The target is a type II toxin-antitoxin system VapC family toxin.

Target sequence: MIGLDTNVVVRYLVQDDPRQSPIASALIEDLTEADPGYLSLVTVVEVYWVLRRAYKVPGARCVEVLNGLLDARELRVERDEVVRSALAECRSGVDFADAVIAELGRAAGCQRTETFDRRAARHHAMHLIDEGAAAPNRPEPAATSSTSSEKTGLASTTAPVHTRTSG

Starting minibinder sequence: MKSYILSLFPYALRYNLDKYGPERAREVARYRAENFEEARPAVQRFFDEGGDFERVIEEFRRLQ

Co-folded model of the target and the binder:
Amino acid sequence: MIGLDTNVVVRYLVQDDPRQSPIASALIEDLTEADPGYLSLVTVVEVYWVLRRAYKVPGARCVEVLNGLLDARELRVERDEVVRSALAECRSGVDFADAVIAELGRAAGCQRTETFDRRAARHHAMHLIDEGAAAPNRPEPAATSSTSSEKTGLASTTAPVHTRTSG
Amino acid sequence: MKSYILSLFPYALRYNLDKYGPERAREVARYRAENFEEARPAVQRFFDEGGDFERVIEEFRRLQ
Repeated sequence: MIGLDTNVVVRYLVQDDPRQSPIASALIEDLTEADPGYLSLVTVVEVYWVLRRAYKVPGARCVEVLNGLLDARELRVERDEVVRSALAECRSGVDFADAVIAELGRAAGCQRTETFDRRAARHHAMHLIDEGAAAPNRPEPAATSSTSSEKTGLASTTAPVHTRTSG
Repeated sequence: MKSYILSLFPYALRYNLDKYGPERAREVARYRAENFEEARPAVQRFFDEGGDFERVIEEFRRLQ
């Protein structure tokens, strides 16, 4: 079993590098169910962000792509049950990366995940912090409905591209 | 070719055009036509007609 870095998966999926995309394809197509490629959860989230932020792929299309990776018998995804649950939450408008954060927190036994992001707070396990409230020890029942959108498209350097994808 | 890979071609072409310019975008389009039969007719038409990237991008979006 071999691990696959974000750039290998991106070259395979996007097929936009005449030198590296064929190499990535040959590598992945030689994998089998008995000797699979491994995708860490960090790699899956980074692939998502590269598609969303660099390639401007719509969220629904990213969900289709990630489901395709999960269904590949030659690929083993870390915590694939978490990833599938997170993808299912995207139907309700929750962003995939936020859904992964919330699902991991829930699986670890967290009562809730705190967020400043109204779109993320649409996830039932997330709570929107009240920025106008007193000290942070105030109880936060599952108020929930307002936040799971992408960050508003700010050209933030927090975009996944600082993962040094060659190209 | 898996359908979700084909569906990413218009985004790949747009990205390479905007970031690296028309020469790189042509190289990407040629690579796709040479390696993915489904892309070949639209890419060939693009090169034969003098290269309108917006038209090729839109045609691939309509196919997917």

However plausible they look, all the structures and binding effects described here are computed predictions, not measurements.

The first design makes four substitutions in the binder: I5→Q, Y11→R, A12→I and E27→V. As far as binding the target goes, they are predicted to be highly detrimental. In the starting binder, I5 rests against target Y12 and L13, Y11 against target V57 and P58, and E27 against target P18, while A12 only grazes the surface. The variant cannot be placed reliably on the target, so its new contacts are unknown. The starting binder remains the incumbent, the best design so far.

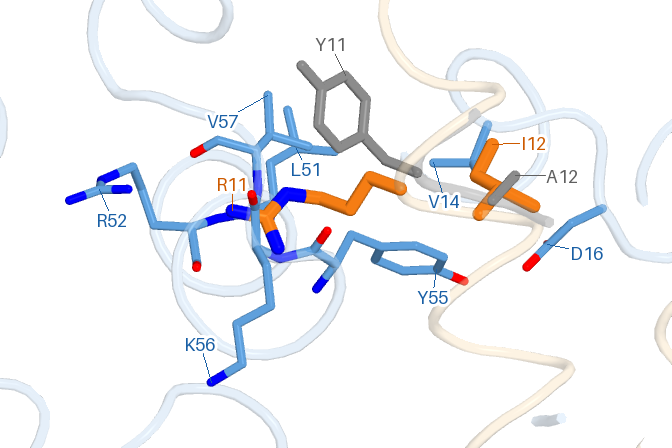
Y11→R and A12→I overlaid on the starting pose near target V14, D16, Y55 and V57, with old side chains gray, new ones orange and target residues blue. Here and below, any dashes link polar atoms that lie close in one sampled model; only those that persist from model to model count as bonds in the text.

Next, L8→E with Y31→V is predicted to make a much looser binder than the incumbent. L8, on helix 1, sits among target L13, V57 and V65; glutamate trades this hydrophobic patch for a salt bridge to target R61. On helix 2, Y31 hydrogen-bonds to target Q15 and lies against P18, S21 and P22, of which valine keeps only P18. The salt bridge apparently cannot repay these combined losses.

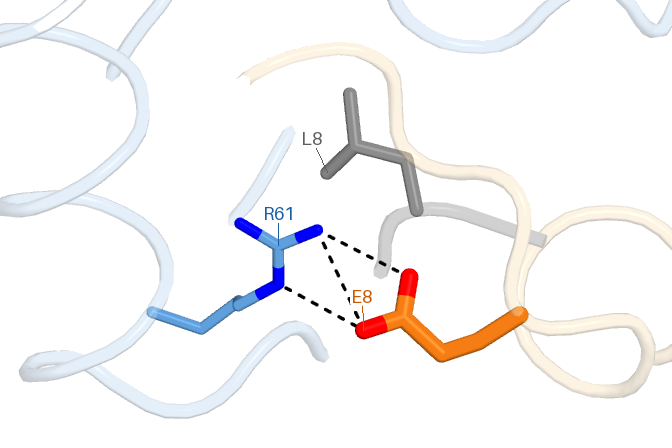
L8→E beside target R61, with the old binder superimposed on the new pose.

With Y4→E and E23→D, the modelled interaction gains strength over the incumbent. Y4, on helix 1, touches target L13, V65 and G68, whereas glutamate touches only V65. Meanwhile, binder M1 settles against target Y12, G68 and L69, so removing the ring may make room for the methionine. Position 23 has no lasting target contact either way, though its contribution is not tested separately. Both substitutions carry forward.

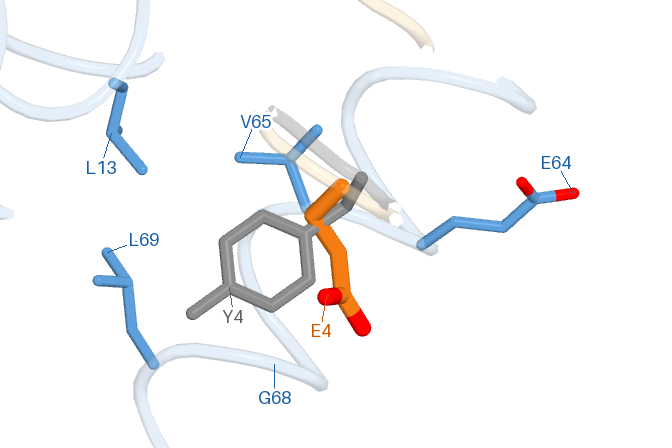
Y4→E with target L13, E64, V65, G68 and L69.

If Y31→H, R32→Y, E37→P and E58→A are applied together, binding is expected to go up. On helix 2, H31 preserves the hydrogen bond to target Q15 and the contact with target P22. R32 hydrogen-bonds to the target backbone at V14 and Q15; tyrosine keeps the V14 bond and lies against both residues. Binder F36 loses its contact with target Q15, and positions 37 and 58 stay off the interface. No single substitution can take the credit, and all four enter the incumbent.

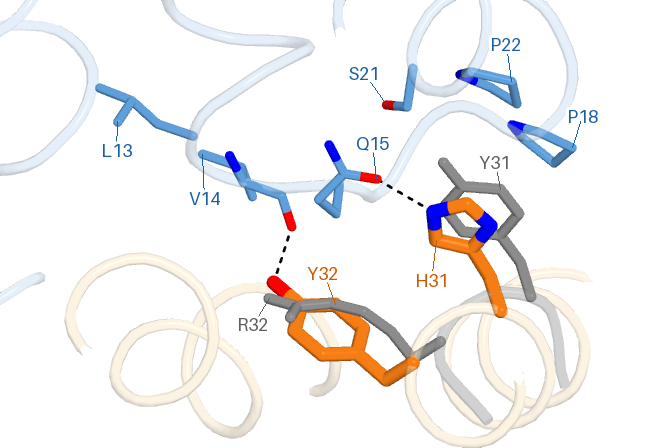
Y31→H and R32→Y with target V14, Q15, P18 and P22.

For binding, the combination K2→Y, I5→F, E27→W and F36→Y is predicted to be neutral. Y2 gains a hydrogen bond to target E74, F5 extends beyond target Y12 and L13 to V65, G68 and L69, and W27 spreads from target P18 to D16 and D17. Y36 makes no lasting contact. However, binder M1 and E4 lose their hold on the very residues that F5 gains, which suggests that some packing is merely redistributed. The incumbent stays.

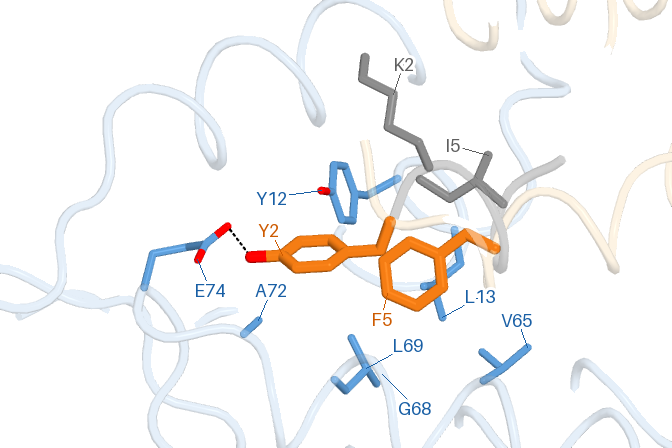
I5→F and K2→Y with target Y12, L13, V65, G68, L69, A72 and E74.

The pair N16→G and H31→Q is expected to give a looser binder than the incumbent. Glycine removes the hydrogen bond from binder N16 to target D16, and it may also destabilize helix 1. Glutamine at 31 only brushes target Q15 and P22, which histidine holds. Binder N35 picks up a hydrogen bond to target Q15, seemingly too little compensation, and neither substitution is kept.

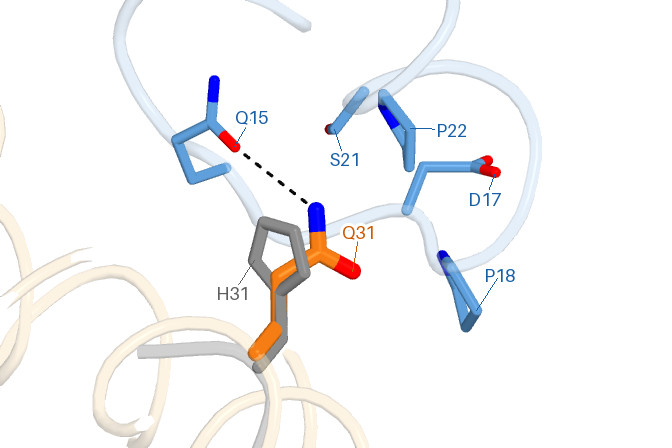
H31→Q with target Q15, D17, P18, S21 and P22.

With I5→R, Y15→I, R24→I and E27→L, the computed interaction loses a great deal of strength against the incumbent. R5 still lies on target Y12 and L13 and adds a backbone hydrogen bond, but brings a charge to a hydrophobic site. Y15 covers target A54 and Y55, while isoleucine reaches only Y55. On helix 2, I24 gives up the hydrogen bond to the target D16 backbone, and both I24 and L27 lose target P18. Any of these could contribute, and the design is dropped.

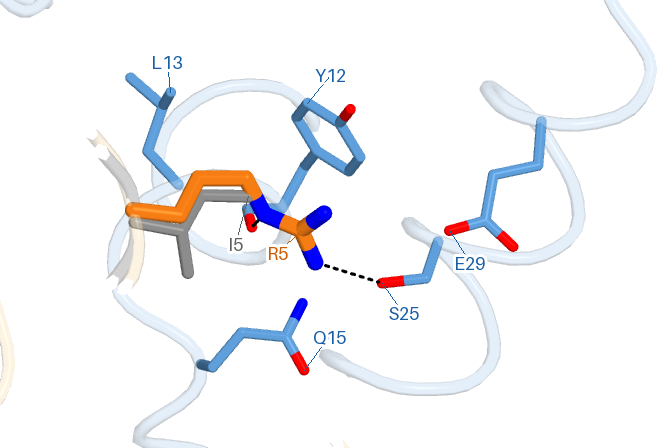
I5→R with target Y12, L13, Q15, S25 and E29.

If the binder takes I5→M and S7→D, predicted binding stays flat. Methionine meets target Y12, L13 and Q15 just as isoleucine does, consistent with a site that accepts various hydrophobic shapes. On the same helix, S7 leans on target R61. Aspartate adds a salt bridge there but also comes close to target E64, so attraction and repulsion may cancel. The incumbent is unchanged.

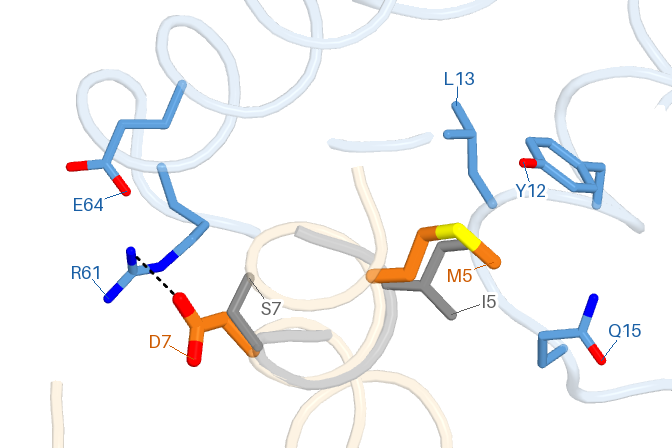
I5→M and S7→D with target Y12, L13, Q15, R61 and E64.

Taken together, I5→N, Y11→D, H31→M and Y32→I are predicted to be very harmful to binding. N5 replaces packing against target Y12 and L13 with hydrogen bonds to their backbone. D11 forms a salt bridge with target R61 but loses target P58. M31 shifts from target Q15 toward D16, D17 and P18, and I32 loses the bond to the target V14 backbone. The new polar contacts appear to be a poor exchange for what both helices give up, and the design is set aside.

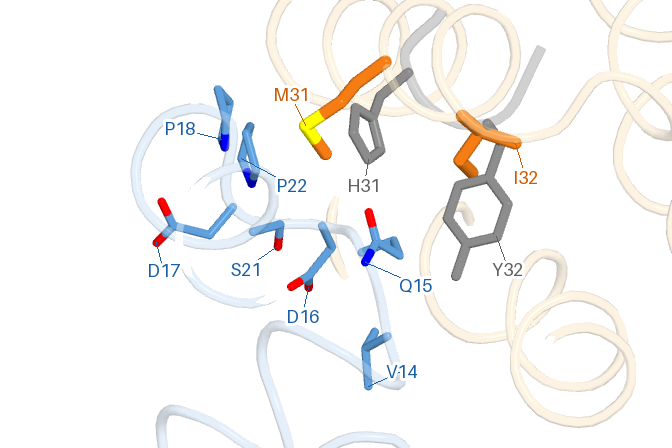
H31→M and Y32→I with target V14, Q15, D16, D17, P18 and P22.

The set I5→N, Y11→G, E27→Q and F36→Y is expected to make a far looser binder than the incumbent. N5 retains only target L13, and glycine leaves nothing to cover target V57 and P58. Q27 still meets target P18, and position 36 skims target Q15 as before. Lost hydrophobic packing on helix 1 is therefore the likeliest explanation. Nothing carries forward.

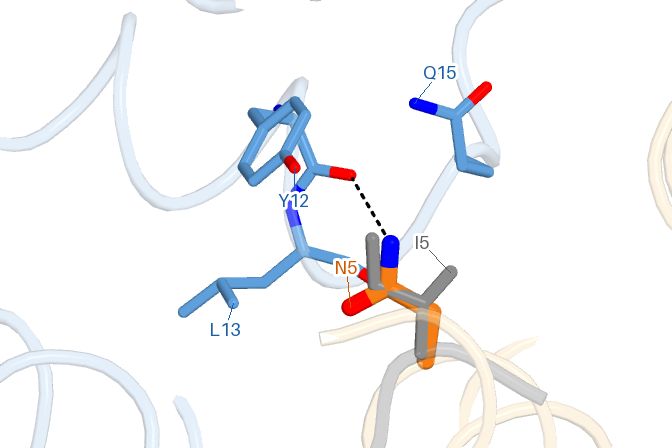
I5→N with target Y12, L13 and Q15.

With E49→N alone, the modelled interaction loses strength against the incumbent. This binder loop position has no persistent contact with the target before or after the substitution, so the contacts do not explain the result. E49 is retained.

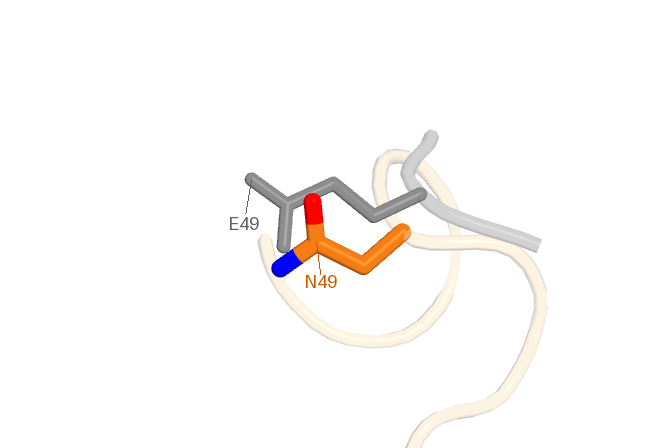
E49→N, with no target residue near enough to draw.

If E4→W, L8→I, A12→L and R24→M are introduced, predicted binding goes down sharply. W4 broadens the contact with target V65 to include L13 and E64, but binder M1 loses target Y12, G68 and L69, again suggesting that a ring at position 4 competes with it. I8 exchanges target L13 for R61. L12 presses on target V14 and Y55, which alanine hardly reaches, and M24 loses the bond to the target D16 backbone. Crowding along helix 1 is one plausible cause. The incumbent stands.

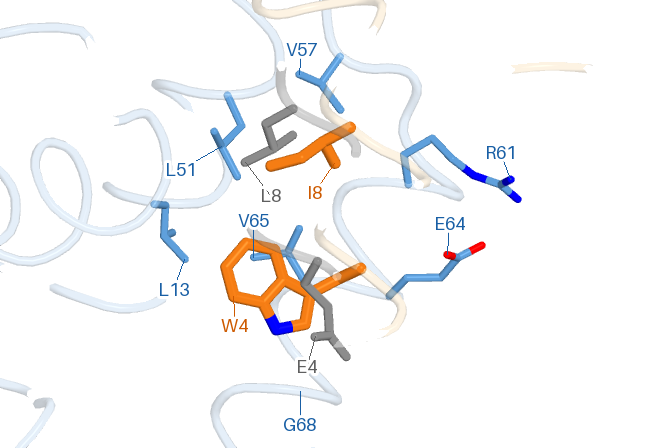
L8→I and E4→W with target L13, V57, R61, E64, V65 and G68.

As far as binding goes, A29→L is predicted to be beneficial. Neither alanine nor leucine at this helix 2 position keeps contact with the target. Nearby, binder F36 regains target Q15, while binder Y32 stops packing against target V14. Leucine may adjust how the binder's helices fit together, but the contacts offer no direct explanation. L29 joins the incumbent.

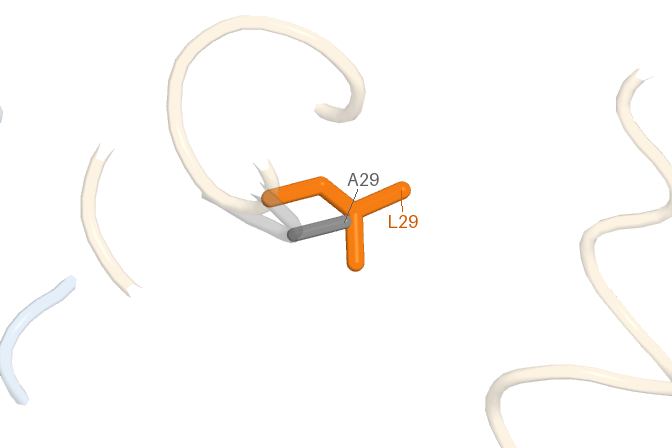
A29→L, with no target residue near enough to draw.

Pairing R24→A with F60→L is expected to leave the binder neither tighter nor looser. Alanine gives up the hydrogen bond to the target D16 backbone, and position 60, on helix 4, remains off the interface. Elsewhere, binder F9 meets target Q15 and binder A12 meets target Y55. The arginine's bond thus seems dispensable, or at least replaceable. The incumbent is kept.

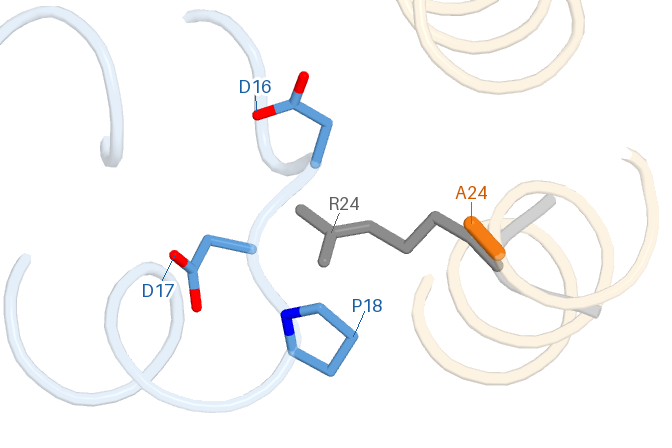
R24→A with target D16, D17 and P18.

With L8→M and A12→L, the computed interaction is far weaker than the incumbent's. Methionine keeps target L13, V57 and V65 and adds L51, and L12 again presses on target V14 and Y55. Binder S7, however, loses target R61. Added contact need not mean a better fit: the new side chains may keep helix 1 from seating properly. Neither is adopted.

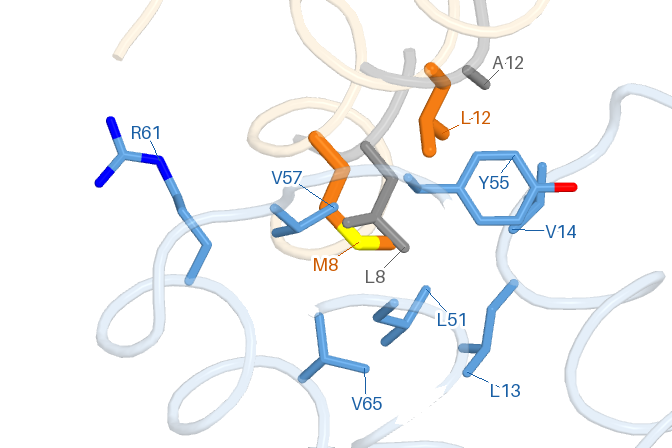
L8→M and A12→L with target L13, V14, L51, Y55, V57, R61 and V65.

If Y15→R is applied alone, binding is predicted to stay level. Like tyrosine, arginine at this helix 1 position lies against target A54 and Y55, and it adds a hydrogen bond to the A54 backbone. Its long aliphatic stem probably stands in for the ring. The incumbent keeps Y15.

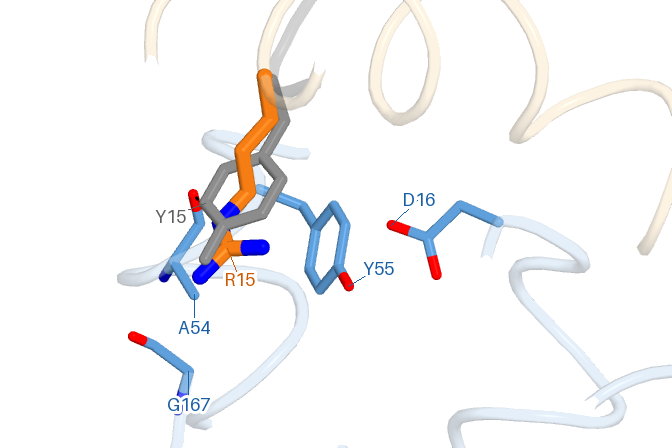
Y15→R with target D16, A54 and Y55.

The best design overall is the incumbent established by A29→L, which also carries Y4→E, E23→D, Y31→H, R32→Y, E37→P and E58→A. It is predicted to bind far better than the starting binder, and its interface is modelled with confidence.

Final sequence: MKSEILSLFPYALRYNLDKYGPDRAREVLRHYAENFPEARPAVQRFFDEGGDFERVIAEFRRLQ

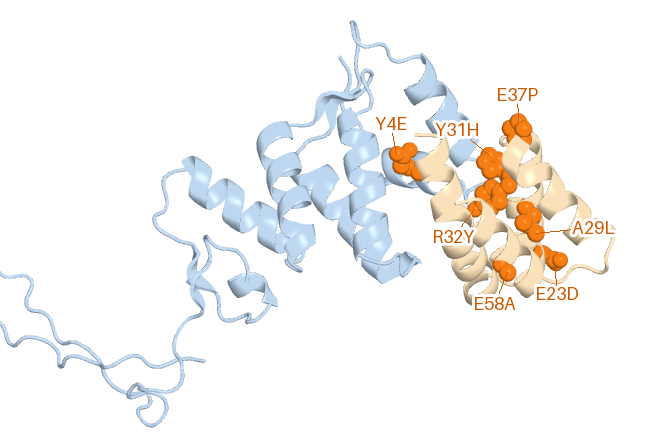
The final complex, with the target pale blue, the binder pale orange and the side chains that differ from the start shown as orange spheres.

Against this target, the predictions favor a binder whose first helix lays well-fitted hydrophobic side chains across target Y12, L13, V57, P58 and V65. Binder position 5 accepts isoleucine, methionine or phenylalanine, position 8 fares best as leucine, position 11 as tyrosine, and position 12 as a small alanine. Glutamate at 4 appears to leave M1 room to reach target G68 and L69. At 15, either tyrosine or arginine is long enough to cover target A54 and Y55.

Along the target's stretch from V14 to P18, the predictions favor hydrogen bonding backed by packing. Binder N16 bonds to target D16, and binder H31 bonds to target Q15, with the rings of binder Y32 and F36 alongside. Away from the interface, leucine is preferred to alanine at 29, and glutamate to asparagine at 49.

The predictions disfavor polar or charged residues at binder position 5, replacement of L8 or Y11, added bulk at 12, and loss of the hydrogen bonds from 16 and 31. These warnings are inferred from substitutions made in groups, but they suggest a common rule: an extra salt bridge or a larger side chain is unlikely to help if it disturbs the existing hydrophobic fit.